User: The target is an MGMT family protein from the DPANN group, possibly a single domain.

Target: MAFNEKIWELCKKIPRGRVMTYKLLAEAAGTKAYRAVGNAMNKNPNGLLVCGYGKDMVPCHRVVDSSGHLRGFAHGLNAKARLLRMEGIGIKEDRVVNFKMVTYRFTRKLRKK

Starting antibody Fv: VH: QVQLQESGPGLVKPSETLSLTCTVSGFSITNYDLHWVRQAPGKGLEWLGVIIYDGRTYYNTPFTSRLTISVDTSKNQFSLKLSSVTAADTAVYYCARALGNIIDHWGQGTLVTVSS VL: EIVLTQSPDFQSVTPKEKVTITCRASQSDDSIVHWYQQKPDQSPKLLIKHTSELNSGIPSRFSGSGSGTDFTLTINSLEAEDAATYYCQQPGNNQLTFGQGTKLEIK

Predicted structure:
């Protein structure tokens, strides 16, 4: 599986109502190439605004930086904030409220396969 | 349809442990945060704590030494244990579901009275 | 620690009256607030999310506003069924905090 597709498949597993960091997503993919993960998010062909909810949707809007800052989004930060709020995530000045509580981490079971 | 239902003893003796179970249906317990909130008679809502999808818990500060929230995914249930109760713990206890930080569904509530 | 102080604690109101309830946060982080309605002998229900967004099925006579530490819930033309206790709630510090409540009764 190519790198971007691996990242997108992992990103699909981030549930509604949660966020993940670029760093955590990279670690789940077994890499420290954090900038490459960011580039993969920018190249996502199946974002929520493109294909709607469904099994093919890659929720790049749920990926934020390690301080909880939204950083960037193909459709602008206002759109990213609206999508996250629709999913129950509080956003204040482009940062996730209760960041530790709403941050998603993959279980160890996913790594044992 | 989303439903949450509290169950457990309505009467608990002082110094004992209050124990409640919430049975949920209509959603995957792994996709939501699960809260306990209580309301003393004639008083306001008091947030007790939450258990999130990976088993981490966050408790309201006054309860950190007495409160345990746990989940049993095989039974689609989560529970509350509050130790060393006094009359001040008499309240209606609600279980609730949250998406992110928004509580969007509440149980019916169950009154627990702490009395000799 | 976040403390939410609502005002008033209690208000006796007349149908069709405009009612305003306030919620003040002890910390000035330009936060967000959610509002819940609890009718007598019922569970709370979500009324307003993210300060100003009506929850699905909530009548348009309800509105919310605010920023910083000061938030308001407004009922533009009170109906008898709006007699209830109203709570503001704020996420923060990996907790949820409720205000003490505002009880509205019909005269």
């Amino acid at each position: 599986m190519a790198f971007n597709e691996k990242i997108w498949e992992l990103c699909k597993k981030i549930p509604r109502g949660r966020v993940m960091t670029y760093k955590l997503l990279a670690e789940a993919a077994g890499t420290k190439a954090y900038r490459a993960v960011g580039n993969a998010m920018n190249k996502n062909p199946n974002g929520l605004l493109v294909c709607g909810y469904g099994k093919d949707m890659v929720p790049c809007h749920r990926v934020v930086d390690s301080s909880g800052h939204l950083r960037g989004f193909a459709h602008g930060l206002n759109a990213k904030a609206r999508l996250l709020r629709m999913e129950g995530i509080g956003i204040k000045e482009d940062r996730v409220v209760n960041f530790k509580m709403v941050t998603y981490r993959f279980t160890r079971k996913l790594r044992k396969k | 349809q989303v439903q949450l239902q509290e169950s457990g003893p309505g009467l608990v003796k002082p110094s004992e442990t209050l124990s409640l179970t919430c049975t949920v249906s209509g959603f995957s317990i792994t996709n939501y945060d699960l809260h306990w909130v209580r309301q003393a008679p004639g008083k306001g809502l008091e947030w007790l704590g939450v258990i999130i999808y990976d088993g981490r818990t966050y408790y309201n500060t006054p309860f950190t030494s007495r409160l345990t929230i746990s989940v049993d995914t095989s039974k689609n249930q989560f529970s509350l244990k509050l130790s060393s109760v006094t009359a001040a713990d008499t309240a209606v206890y609600y279980c609730a579901r949250a998406l992110g930080n928004i509580i969007d569904h509440w149980g019916q509530g169950t009154l627990v009275t702490v009395s000799s | 620690e976040i403390v939410l102080t609502q005002s008033p604690d209690f208000q006796s109101v007349t149908p069709k009256e405009k009612v305003t309830i306030t919620c003040r946060a002890s910390q000035s982080d330009d936060s967000i607030v959610h509002w819940y309605q609890q009718k007598p002998d019922q569970s709370p229900k979500l009324l307003i999310k993210h300060t100003s967004e009506l929850n699905s099925g909530i009548p348009s006579r309800f509105s919310g506003s605010g920023s910083g530490t000061d938030f308001t819930l407004t009922i533009n033309s009170l109906e008898a069924e709006d007699a209830a206790t109203y709570y503001c709630q704020q996420p923060g510090n990996n907790q949820l905090t409720f205000g003490q409540g505002t009880k509205l009764e019909i005269k």

Where is the site?

Model: It spans loops and helices around Arg18, Arg85 through Lys92, and Val97 through Tyr104. Target residues have no prefix; H: and L: mark the antibody's heavy and light chains, each numbered sequentially. Every structure and effect on binding here is a computational prediction, not a measurement.

User: H:Ile102 rests against Gly88, and L:Pro91 against Val97. What about H:Ile102 to Ser with L:Pro91 to Tyr?

Model: Expected affinity falls sharply. No reliable pose emerges, so the cause is unclear.

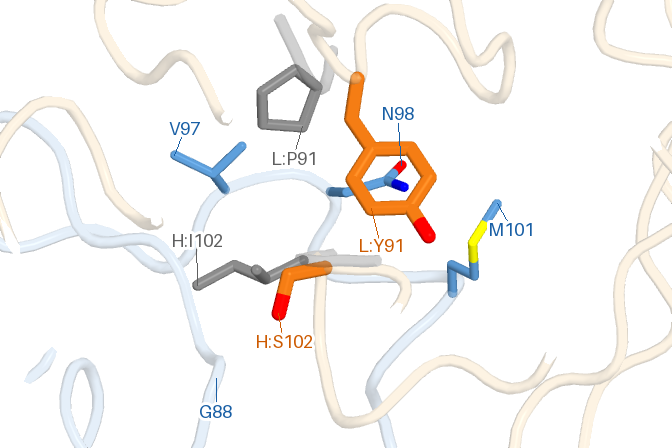
H:Ile102 to Ser and L:Pro91 to Tyr near Gly88 and Val97, with old side chains gray, new ones orange and target residues blue. Dashes in these pictures mark polar contacts in a single prediction; some don't hold up in repeat predictions, and the text doesn't count them.

User: H:Asp33 forms a salt bridge with Arg18, while L:Asn94 hydrogen-bonds to Asn98 and Met101. How do H:Asp33 to Tyr and L:Asn94 to Gln fare?

Model: They are expected to reduce affinity greatly. The pose is uncertain, though losing the charge pair may contribute.

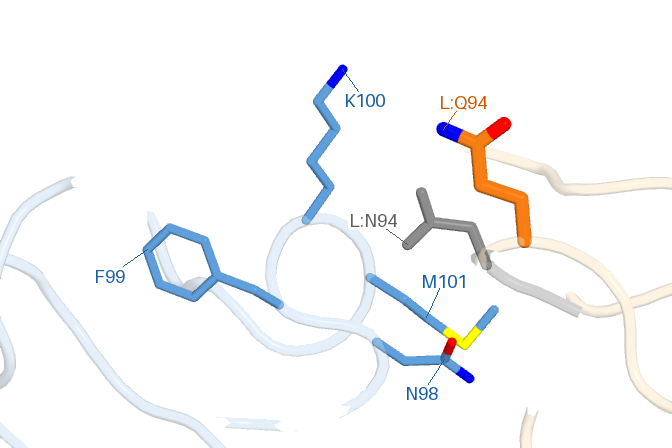
L:Asn94 to Gln, overlaid on the earlier pose near Asn98 and Met101.

User: And H:Gly55 to His, where glycine makes no lasting contact?

Model: This substitution is expected to enhance affinity, and the variant becomes the working design. Histidine also lacks a steady partner, so contacts don't explain the gain.

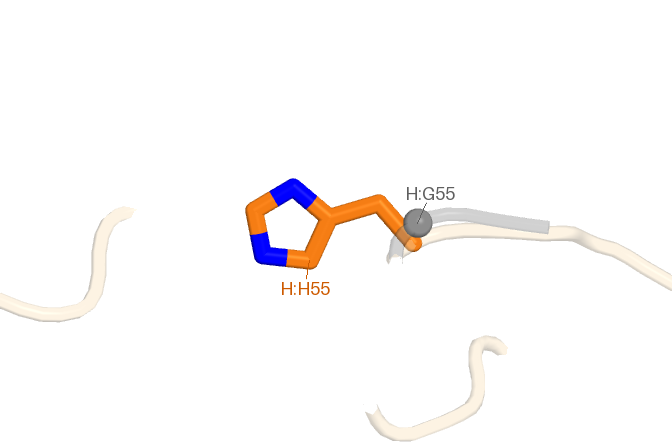
H:Gly55 to His, with no target residue nearby.

User: H:Thr30 grazes Arg18, the salt-bridge partner of H:Asp33. What of H:Thr30 to Lys plus H:Asp33 to Gln?

Model: Reduced affinity is predicted. The pose changes, leaving lysine free and glutamine brushing Leu48 and Leu49. Removing a negative charge and adding a positive one probably makes Arg18 a poorer partner.

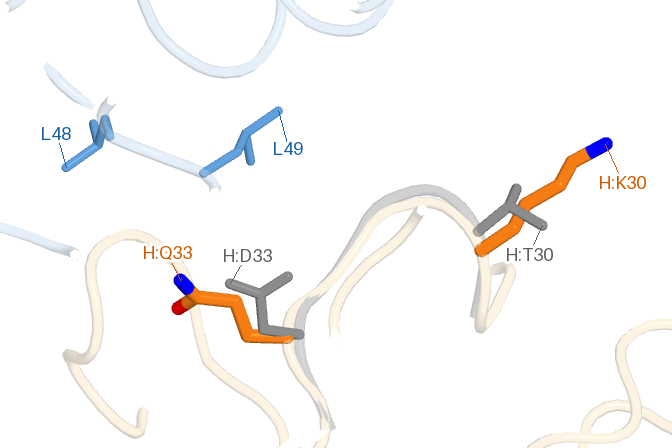
H:Thr30 to Lys and H:Asp33 to Gln, with Leu48, Leu49 and the old binder overlaid on the new pose.

User: L:Ser31 lies against Lys92, and L:Ile32 skims Gly90 and Ile91. What follows from L:Ser31 to Leu with L:Ile32 to Phe?

Model: A large reduction in expected affinity. Phenylalanine covers Gly90 through Lys92 and Val97, but leucine scarcely reaches Lys92 and L:His50 loses its hydrogen bond to Arg85. The added bulk may displace neighbours.

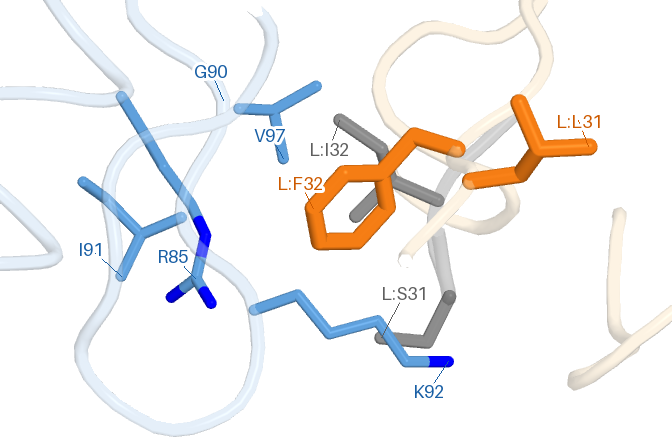
L:Ser31 to Leu and L:Ile32 to Phe near Gly90, Lys92 and Val97.

User: H:Tyr53 sits against Arg18 and Tyr104 and hydrogen-bonds to the Arg105 backbone. What does H:Tyr53 to Phe do?

Model: It is expected to reduce affinity. The ring contacts all these residues, but the hydrogen bond disappears with the hydroxyl, a plausible cost in this setting.

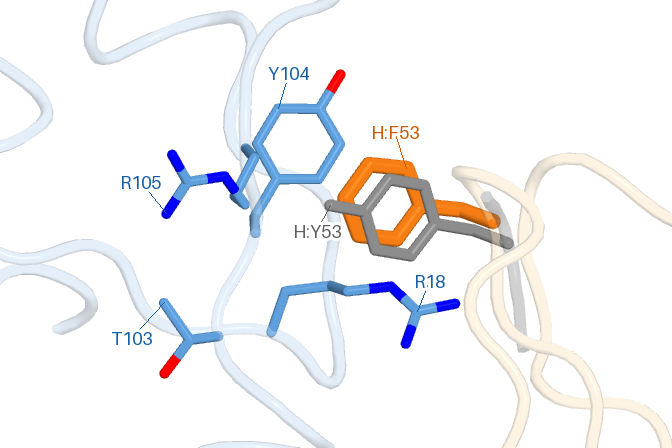
H:Tyr53 to Phe near Arg18, Tyr104 and Arg105.

User: H:Ile52 lightly touches Arg18 and Met101; L:Ser52 has no steady partner. How about H:Ile52 to Phe and L:Ser52 to Asp?

Model: Predicted affinity drops steeply. Phenylalanine meets Met101 while H:Tyr58 loses it, and aspartate stays unengaged. Crowding is possible, though neither substitution is isolated.

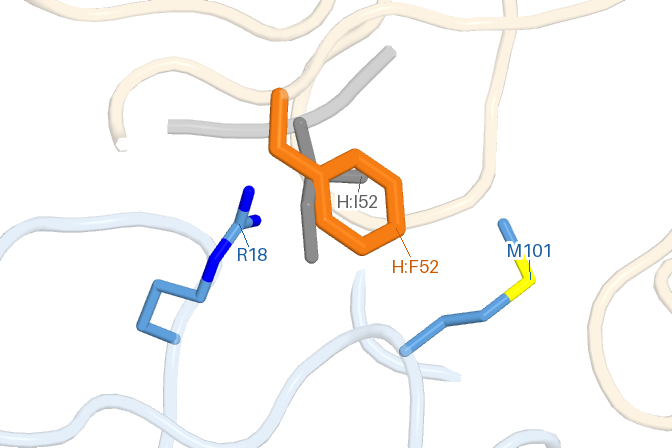
H:Ile52 to Phe near Arg18 and Met101.

User: What about H:Asp33 to Asn at the Arg18 salt bridge, with L:Leu96 to Tyr, where leucine brushes Asn98?

Model: The pair is expected to reduce affinity severely, and gives no dependable pose. Asparagine keeps aspartate's shape, hinting that charge matters, but tyrosine could also be responsible.

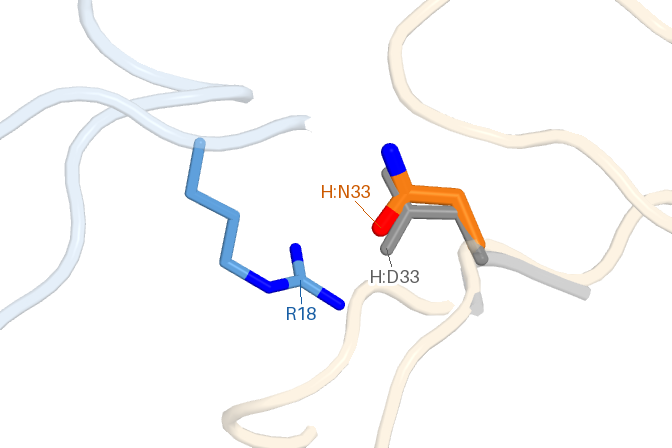
H:Asp33 to Asn, overlaid on the earlier pose beside Arg18.

User: H:Leu99 nestles against Arg16, Gly17 and Glu87, and L:Ser31 against Lys92. What comes of H:Leu99 to Ser with L:Ser31 to Glu?

Model: Much lower affinity is expected. Serine only skims Arg16, Gly17 and Gly88, and glutamate grazes Arg85 and Ile91. Losing leucine's nonpolar bulk may leave a gap.

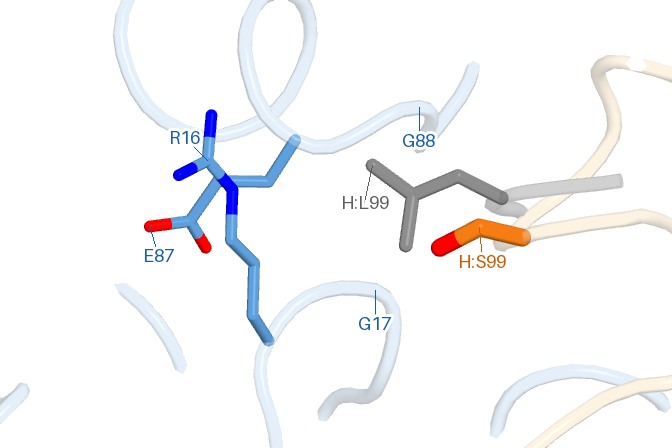
H:Leu99 to Ser near Arg16, Gly17 and Glu87.

User: Suppose H:Tyr53 to Phe, beside Arg18, Tyr104 and Arg105, accompanies L:Pro91 to Gly, beside Val97?

Model: That variant is expected to reduce affinity greatly, with no trustworthy pose. Trading rigid proline for flexible glycine may loosen CDR-L3.

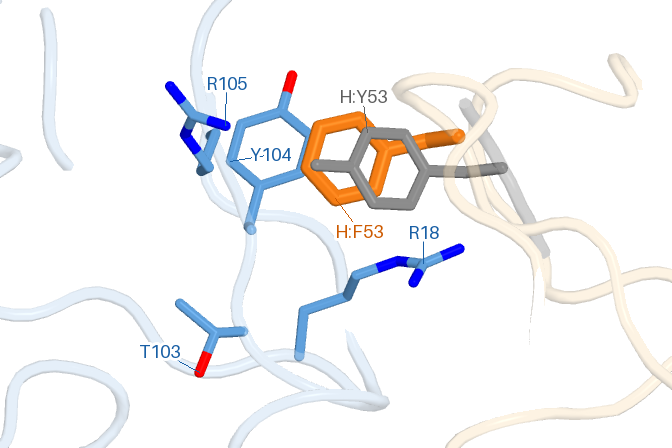
H:Tyr53 to Phe beside Arg18 and Tyr104.

User: L:Ser31 contacts Lys92, and the L:Gly92 backbone hydrogen-bonds to Asn98. What about L:Ser31 to Gly with L:Gly92 to Ser?

Model: Enhanced affinity is expected, and both join the working design. Glycine only brushes Lys92, serine keeps the backbone bond, and L:Asn94 adds packing against Asn98 and a hydrogen bond to the Lys100 backbone. CDR-L3 may settle more snugly.

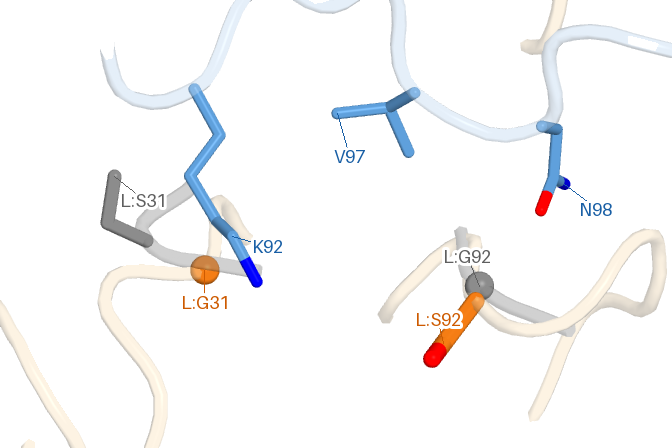
L:Ser31 to Gly and L:Gly92 to Ser near Lys92 and Asn98.

User: L:Asn94 now hydrogen-bonds to Asn98, Lys100 and Met101, and the L:Gln95 backbone to Asn98. How do L:Asn94 to Trp and L:Gln95 to Tyr fare?

Model: They are expected to reduce affinity sharply. Tryptophan leans on Lys100 and Met101, tyrosine has no stable contact, and those hydrogen bonds vanish. Large rings probably keep the loop from approaching closely.

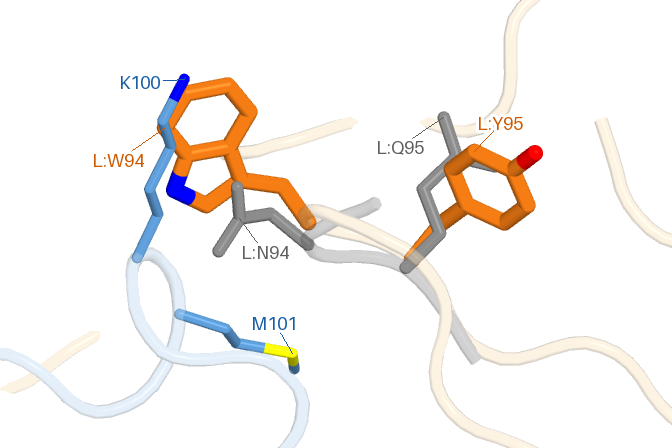
L:Asn94 to Trp and L:Gln95 to Tyr, with Lys100, Met101 and the old binder overlaid on the new pose.

User: H:Tyr53 still touches Arg18, Tyr104 and Arg105. What does H:Tyr53 to Phe do in this working design?

Model: Expected affinity is reduced. Packing against Arg18 and Tyr104 survives, but a new hydrogen bond from H:Arg56 to the Lys100 backbone apparently cannot replace the one lost to Arg105.

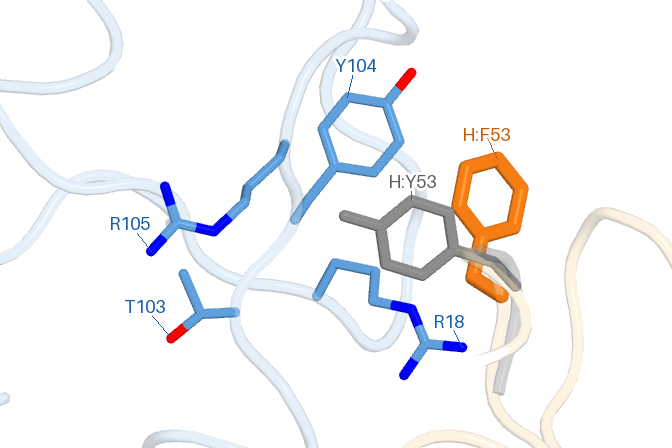
H:Tyr53 to Phe with Arg18, Tyr104 and Arg105.

User: And H:Tyr53 to Phe together with H:Ile52 to Gly, where isoleucine grazes Arg18 and Met101?

Model: Together they are expected to enhance affinity, and both enter the working design. Glycine brushes Arg18, while phenylalanine contacts Pro15, Arg18 and Tyr104. H:Asp54 gains a salt bridge with Arg18 and H:Asn101 a hydrogen bond to Asn98, though L:Ser92 loses its own. Glycine may let CDR-H2 rearrange so that the hydroxyl becomes dispensable.

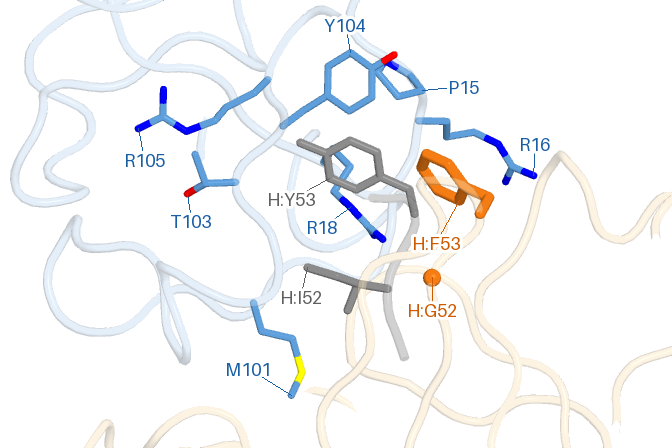
H:Ile52 to Gly and H:Tyr53 to Phe near Pro15, Arg18 and Tyr104.

User: H:Arg56 hydrogen-bonds to the Thr103 backbone, and L:Pro91 now rests on Asn98. What about H:Arg56 to Glu with L:Pro91 to Asn?

Model: A large loss of affinity is predicted. The new asparagine still meets Asn98, but glutamate disengages and H:Asn101 loses hold of Asn98. Glutamate's side chain cannot donate arginine's hydrogen bond, which may explain part of this.

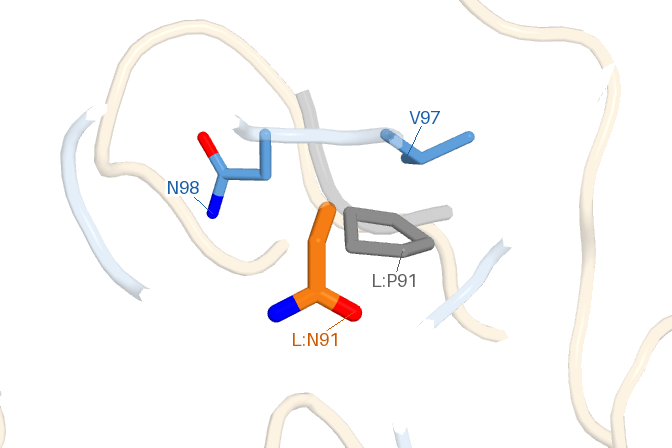
L:Pro91 to Asn near Val97 and Asn98.

User: Which design is best overall?

Model: The one combining H:Ile52 to Gly, H:Tyr53 to Phe, H:Gly55 to His, L:Ser31 to Gly and L:Gly92 to Ser. Its expected affinity is far above the starting design's.

Final design: VH: QVQLQESGPGLVKPSETLSLTCTVSGFSITNYDLHWVRQAPGKGLEWLGVIGFDHRTYYNTPFTSRLTISVDTSKNQFSLKLSSVTAADTAVYYCARALGNIIDHWGQGTLVTVSS VL: EIVLTQSPDFQSVTPKEKVTITCRASQSDDGIVHWYQQKPDQSPKLLIKHTSELNSGIPSRFSGSGSGTDFTLTINSLEAEDAATYYCQQPSNNQLTFGQGTKLEIK

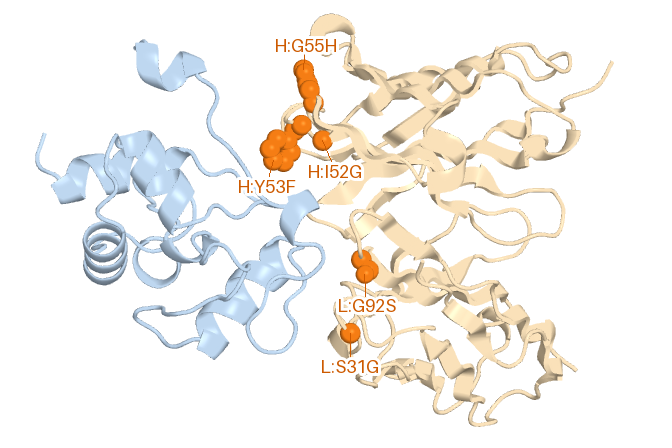
The final complex, with the target pale blue, the binder pale orange and changed side chains as orange spheres.

User: What does this target want from a binder?

Model: The predictions favor acidic H:Asp33 and H:Asp54 around Arg18, with an aromatic ring at H:53 against Arg18 and Tyr104. Tyrosine is preferred there alongside H:Ile52, while phenylalanine does well alongside H:Gly52. They also favor nonpolar packing from H:Leu99, H:Ile102, L:Ile32 and L:Pro91, a hydrogen-bond donor at H:56, and compact, polar L:Asn94 in a loop whose backbone engages Asn98.

They disfavor variants that neutralize H:Asp33, shrink H:Leu99 or H:Ile102, replace L:Pro91, or put large rings at H:52, L:32, L:94 or L:95. Those warnings all come from paired substitutions, so each position's share remains uncertain.